Designing a minibinder against a bacterial methyltransferase domain protein

The target is a bacterial methyltransferase type 12 domain-containing protein, and the sequence used here may be just one domain of it. Its binding site consists of beta strands, nearby loops and one face of a helix.

Target sequence: MKSSLELKEMYGKKYVDNYENHSPIRLERLVSYFSLNNTHVAVDFACGNGMLMEYVAPQVKEYIGVDFSEFFIDSANNRKNRLGIANAKFVHSEIENFCQTHKKIFDVGFAMDFSGHVYDKEWVKILNNIRASLKVNGKLYLHRRLVFGLTNLGYYRITIH

Starting minibinder, 87 residues: MLETFEYFINGRTFRLIARLNDDGTIEIRVEAPADSKEARAVVRELERRNGEVDYADDDNRFVLRIKSRDGDLLELGEQLFEVLARV

In silico complex, binder last:
Amino acid sequence: MKSSLELKEMYGKKYVDNYENHSPIRLERLVSYFSLNNTHVAVDFACGNGMLMEYVAPQVKEYIGVDFSEFFIDSANNRKNRLGIANAKFVHSEIENFCQTHKKIFDVGFAMDFSGHVYDKEWVKILNNIRASLKVNGKLYLHRRLVFGLTNLGYYRITIH
Amino acid sequence: MLETFEYFINGRTFRLIARLNDDGTIEIRVEAPADSKEARAVVRELERRNGEVDYADDDNRFVLRIKSRDGDLLELGEQLFEVLARV
């Protein structure tokens, strides 16, 4: 069972630098399923190096990425600057802390690569904080890597009523 | 609390609507034929959790009620995702 501290240690500078060299192709496959428009305020939880920003920010009013790794946030800001994306910002924060000050704000949330590294009880707690940050009728897009080598074609969407 | 879960797994789509009632029970409506592999898998999981299964009306939906001391729709949504992924 991995704790929050163990997860933070896993995502140190060396891991982040290596991650830049391996683009996950599955985000490109999933983009066509997103329901986005230019009035949305979108949040990307555990945003990593900001790869999802490239697909989401052009379609929304504002994109906000959140990650507890300062190294991922630095990498994401470099990507933002290199690509000239003006409507994105990145926040170095734990998800729970971020959500405590952002209640019912977001139209669309993403947690696309986070759940594979979090144990069930900690993940449910994080999900409840994320839920509280979404507006009524807000949508949360989740991808979860399935155990025993199942494909990454499994994802789901939660609509908050 | 009321939430819609839409699962996309291996090219299949499965939808359910979950409501957390004030008394702590969770009511789940499944949008699939009751005899489908997906619906049967959901029923088995909810019965494992000591849920009651009521077969609702003529629209191929059914209602399941479980008593849960945890009362968490998101936890249930995650568990059903794993169940459906194995169908």

Every structure and effect described here comes from a prediction model, and no binding has been measured.

The binder's first strand pairs, backbone to backbone, with the target from Tyr155 to His161, while its second helix lies against target residues including Trp123, Leu127, Arg144 and Tyr156. All swaps are in the binder, and residues numbered above 100 belong to the target. Each mutant is built on and compared with the parent sequence, meaning the best design so far.

The first mutant changes Phe8 to Lys and Phe81 to Val. Phe8 pairs with and rests against Tyr155, and Phe81 sits among Arg144, Leu146, Gly154 and Tyr156. Predicted binding is far weaker, and the model cannot place the binder reliably. Lost aromatic packing is a likely cause, though either swap could be responsible.

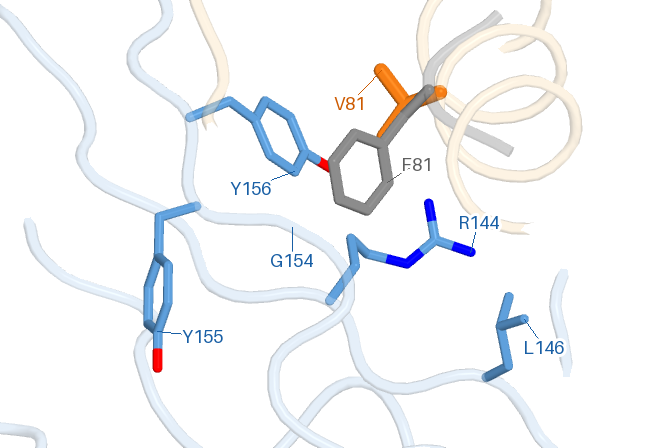
Phe81 to Val near target Arg144, Leu146 and Tyr156, with the old side chain gray, the new one orange and target residues blue. Each close-up shows one of several predicted models, with close polar atoms joined by dashes; the text counts only contacts that most of the models share.

Next comes Tyr7 to Arg, at a strand position that leans on Tyr156. This mutant is predicted to bind much more weakly, with no dependable docking. A flexible, charged side chain is probably a poor substitute for one ring lying against another.

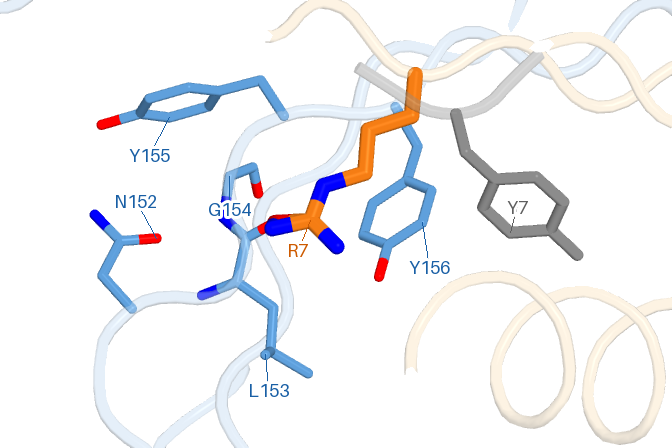
Tyr7 to Arg beside the target stretch from Asn152 to Tyr156.

Three strand swaps follow: Leu2 to Val, Thr4 to Ser and Phe5 to Tyr. Leu2 pairs with His161, Thr4 pairs with Thr159 and hydrogen bonds to His161, and Phe5 touches Ile158. Predicted binding is essentially unchanged, so the parent sequence stays. The original contacts survive, with added packing of Ser4 on His161 and Tyr5 on Tyr156. These similar side chains seem to do much the same jobs.

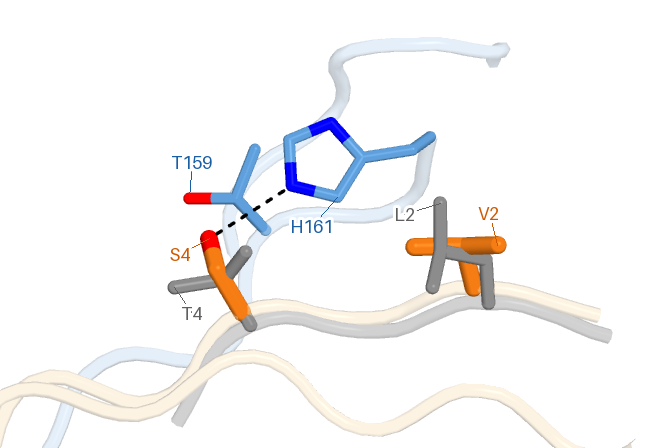
Thr4 to Ser and Leu2 to Val, with target Thr159 and His161.

Tyr7 to Gln and Phe8 to Asp replace the rings that meet Tyr156 and Tyr155. Predicted binding is much weaker, and the binder's position becomes uncertain. Smaller polar groups presumably cannot cover the two target tyrosines as the rings do.

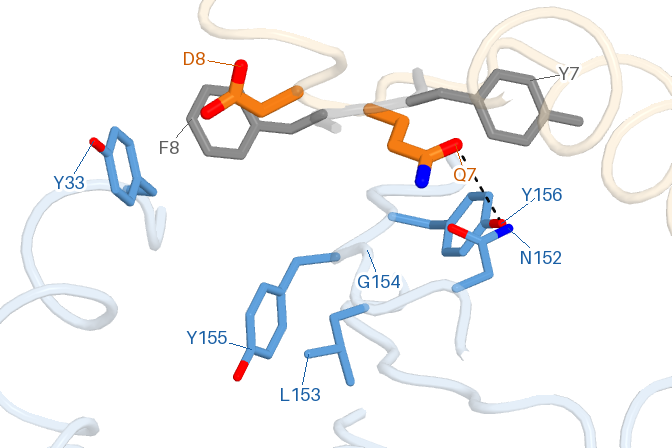
Tyr7 to Gln and Phe8 to Asp near target Tyr33, Tyr155 and Tyr156.

Another mutant combines Thr4 to Tyr, Ile9 to Leu and Ala85 to Pro. Thr4 bonds to Thr159 and His161, Ile9 only grazes Leu153 and Gly154, and Ala85 touches Leu146. It is predicted to bind far more weakly, and no reliable complex emerges. Tyrosine may crowd the paired strands, or proline may distort the end of the second helix.

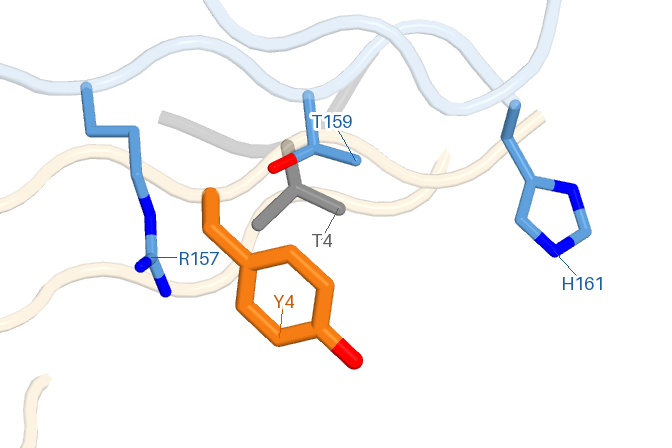
Thr4 to Tyr opposite target Arg157, Thr159 and His161.

Now take Asn10 to Pro, Leu74 to Tyr and Glu78 to Tyr. Asn10, in a loop, brushes Leu153. On the second helix, Leu74 nestles among Leu127, Asn128, Arg131 and Ile158, while Glu78 hydrogen bonds to Trp123 and Tyr156 and forms a salt bridge with Arg144. Predicted binding is weaker, with no trustworthy placement. Added bulk and the loss of a charge pair are both plausible causes.

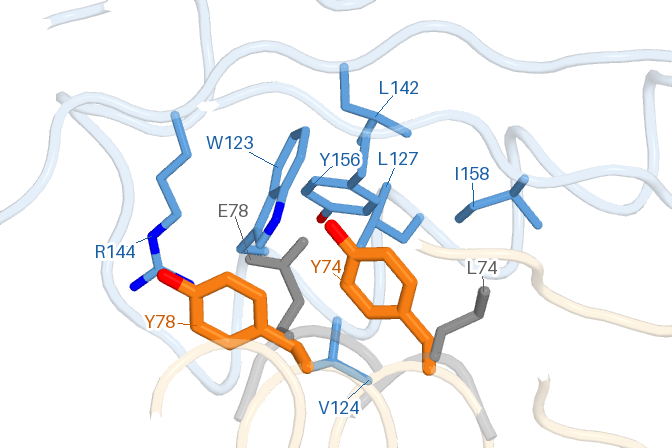
Glu78 to Tyr and Leu74 to Tyr, overlaid on the parent's pose near target Trp123, Leu127, Arg144 and Tyr156.

Back on the strand, Glu3 to Lys, Thr4 to Asp and Phe5 to Leu come together. Glu3 forms a salt bridge with Arg131, Thr4 bonds to Thr159 and His161, and both Glu3 and Phe5 touch Ile158. The mutant is predicted to bind far more weakly, and its docking is unresolved. Repulsion between Lys3 and Arg131 is a reasonable suspect, but the other swaps may contribute.

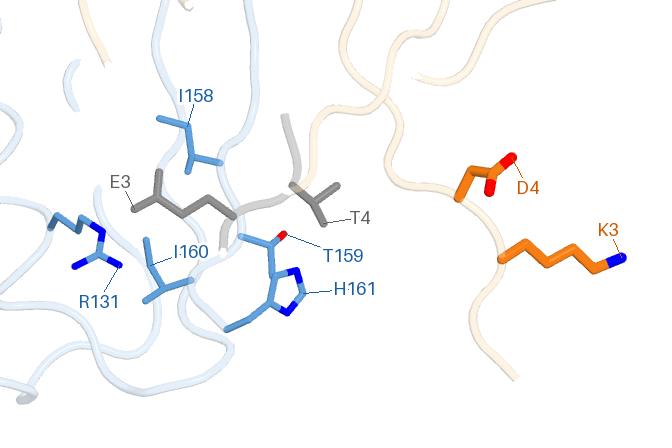
Glu3 to Lys and Thr4 to Asp, overlaid on the parent's pose near target Arg131, Thr159 and His161.

Leu2 to Ala trims the side chain beside His161, and Phe81 to Tyr adds a hydroxyl to the ring among Arg144, Leu146, Gly154 and Tyr156. Predicted binding is stronger, and both swaps enter the parent sequence. Ala2 keeps the contacts with His161. Tyr81 retains the ring's packing, reaches Tyr155 and hydrogen bonds to the backbone of Gly154. That bond may explain the gain, although neither swap is tested alone.

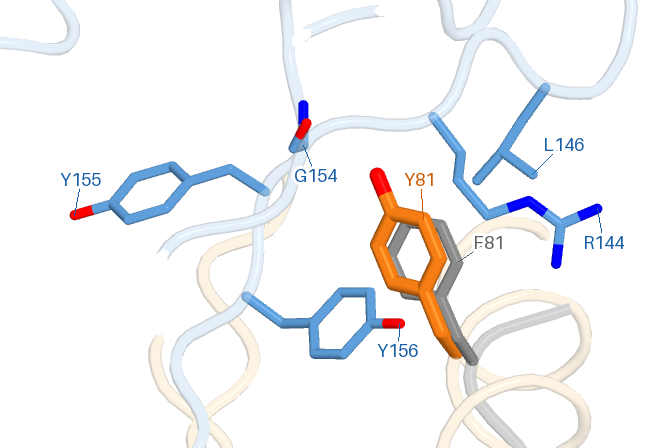
Phe81 to Tyr among target Arg144, Leu146, Gly154, Tyr155 and Tyr156.

Glu3 to Asp shortens the acid that pairs with Arg131 and touches Ile158. This mutant is predicted to bind much more tightly and becomes the parent sequence. Asp3 keeps the salt bridge, adds packing against Ile160 and hydrogen bonds to the backbone of His161. Elsewhere, Phe5 gains contact with Tyr156 and Ala85 leaves Leu146. The shorter side chain probably lets the strand fit more closely without giving up its charge pair.

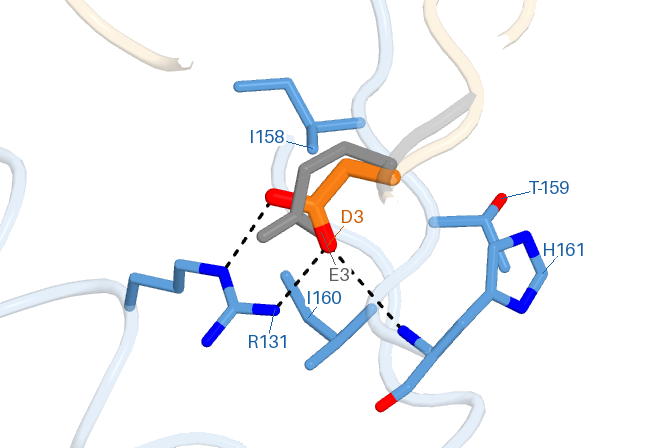
Glu3 to Asp with target Arg131, Ile158, Ile160 and His161.

The next pair is Glu6 to Lys and Arg49 to Lys. Glu6 holds Arg157 through backbone pairing and a salt bridge, whereas Arg49, in the first helix, has no consistent target contact. Predicted binding is far weaker. Lys6 keeps the backbone bond but puts a positive charge beside Arg157, the likely problem. Asp3 also loses its contacts with Ile160 and His161, although Asn10 gains a backbone bond to Leu153.

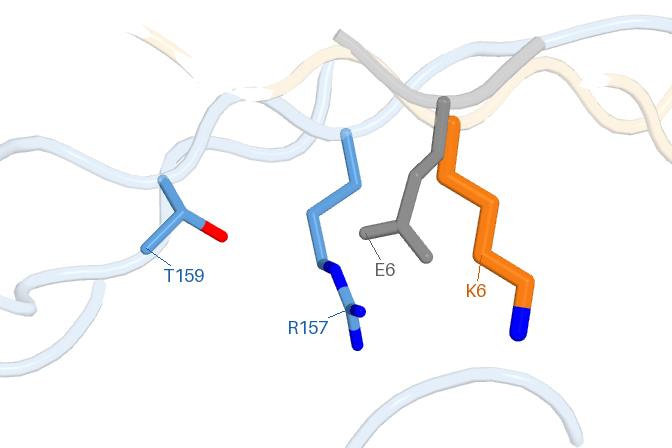
Glu6 to Lys opposite target Arg157 and Thr159.

Thr4 to Glu and Glu75 to Tyr alter a strand residue engaging Thr159 and His161 and a helix residue touching Val124. The result is much weaker predicted binding. Tyr75 still meets Val124, but Glu4 retains only the backbone bond to Thr159, and Phe5 loses Tyr156. Since serine is tolerated earlier and the tyrosine and aspartate mutants are not, position 4 may need a small hydroxyl side chain, though it never changes alone.

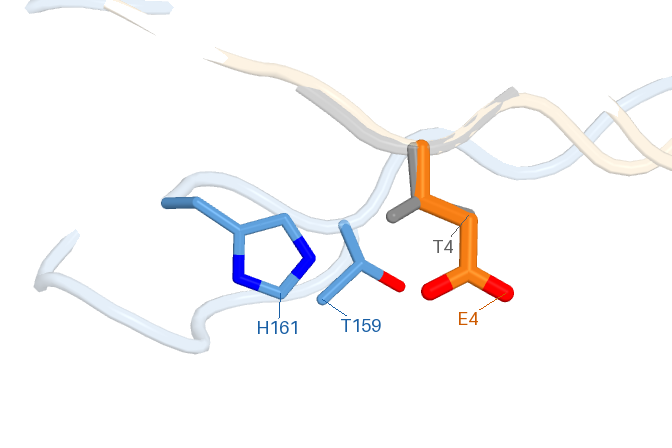
Thr4 to Glu beside target Thr159 and His161.

Tyr7 to Gln now appears by itself, replacing the ring against Tyr156. The mutant is predicted to bind far more weakly and has no well-defined position. As with arginine, a single swap here is enough, which suggests that the ring's packing matters.

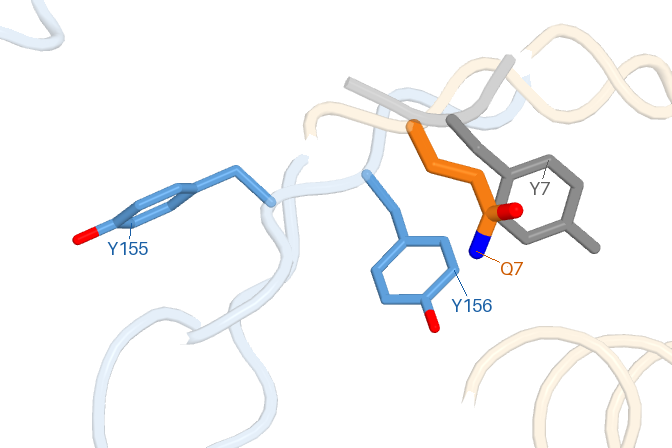
Tyr7 to Gln with target Tyr155 and Tyr156.

The same Tyr7 to Gln swap is then joined by Ala32 to Val and Asp59 to Gly, at loop positions with no lasting target contact. Predicted binding is again far weaker, and placement remains uncertain. The loop swaps apparently cannot make up for the missing ring.

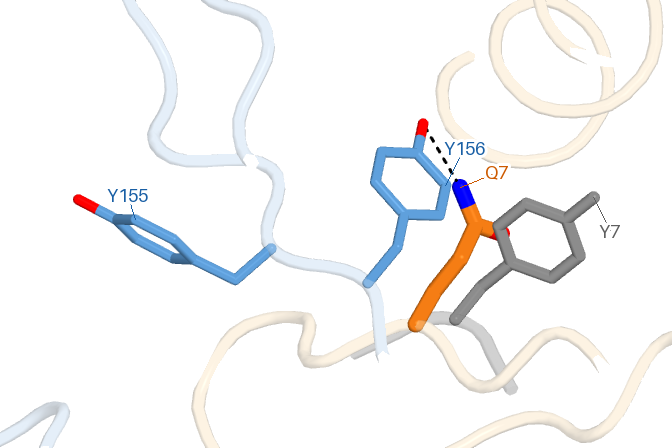
The Tyr7 to Gln swap of this triple mutant, near target Tyr155 and Tyr156.

Glu6 to Tyr puts a neutral ring in place of the acid paired with Arg157. Much weaker binding is predicted, without a reliable arrangement of the chains. Together with the lysine mutant, this suggests that the salt bridge itself is valuable.

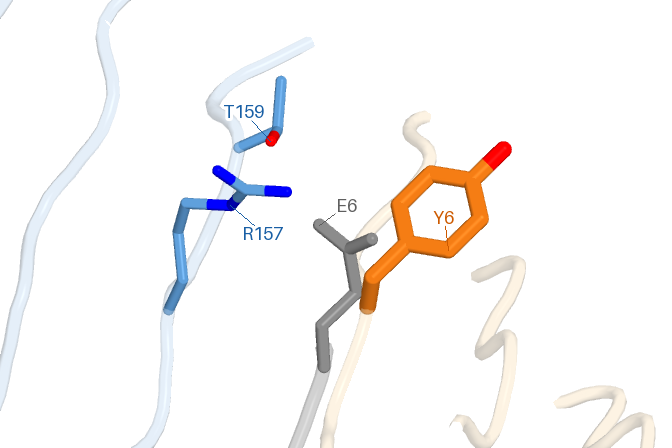
Glu6 to Tyr, overlaid on the parent's pose near target Arg157 and Thr159.

Consider next Ala2 to Glu, Val42 to Ile and Glu78 to Asp. Ala2 pairs with His161, Val42 in the first helix makes no regular target contact, and Glu78 engages Trp123, Arg144 and Tyr156. This mutant is predicted to bind more tightly, and all three swaps are kept. Asp78 preserves the hydrogen bonds and salt bridge, adding contact with Leu127 and a backbone hydrogen bond to Arg144. Glu2 rests against His161, Asp72 now touches Val124, and Tyr81 hydrogen bonds to His143. The shorter acid may seat the helix better, but its share of the gain cannot be separated.

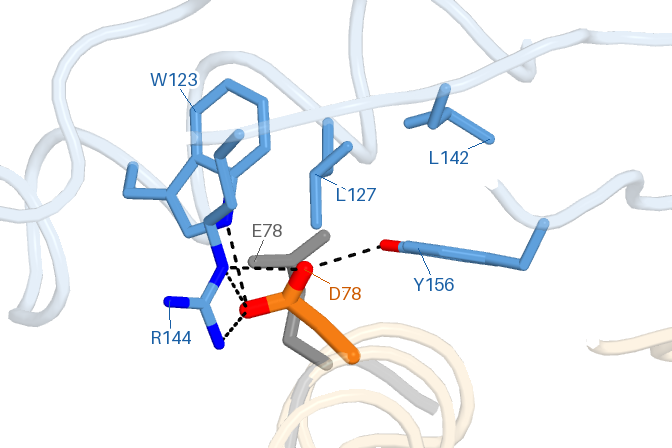
Glu78 to Asp among target Trp123, Leu127, Arg144 and Tyr156.

This last mutant is the best design overall and is predicted to bind far more tightly than the start. Its net swaps are Leu2 to Glu, Glu3 to Asp, Val42 to Ile, Glu78 to Asp and Phe81 to Tyr.

Final sequence: MEDTFEYFINGRTFRLIARLNDDGTIEIRVEAPADSKEARAIVRELERRNGEVDYADDDNRFVLRIKSRDGDLLELGDQLYEVLARV

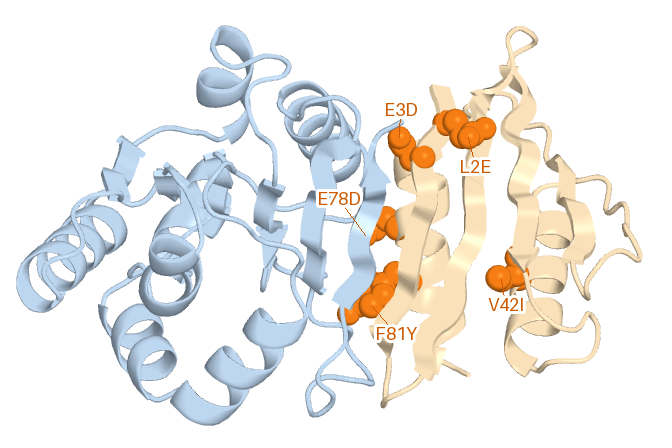
The final complex, with the target pale blue, the binder pale orange and side chains that differ from the start as orange spheres.

The predictions favor a binder whose strand pairs along target Tyr155 to His161, with acids facing the arginines: a short Asp3 for Arg131 and Glu6 for Arg157. They favor an aromatic ring at position 7 against Tyr156 and, less certainly, another at position 8 and a small hydroxyl side chain at position 4. On the second helix, where the evidence comes from combined swaps, they favor leucine at 74, an acid at 78 for Arg144, Trp123 and Tyr156, and a tyrosine at 81 that both packs and hydrogen bonds. They argue against positive charges facing the arginines, removal of the interface rings, and probably bulky or acidic residues at position 4 or proline in the second helix.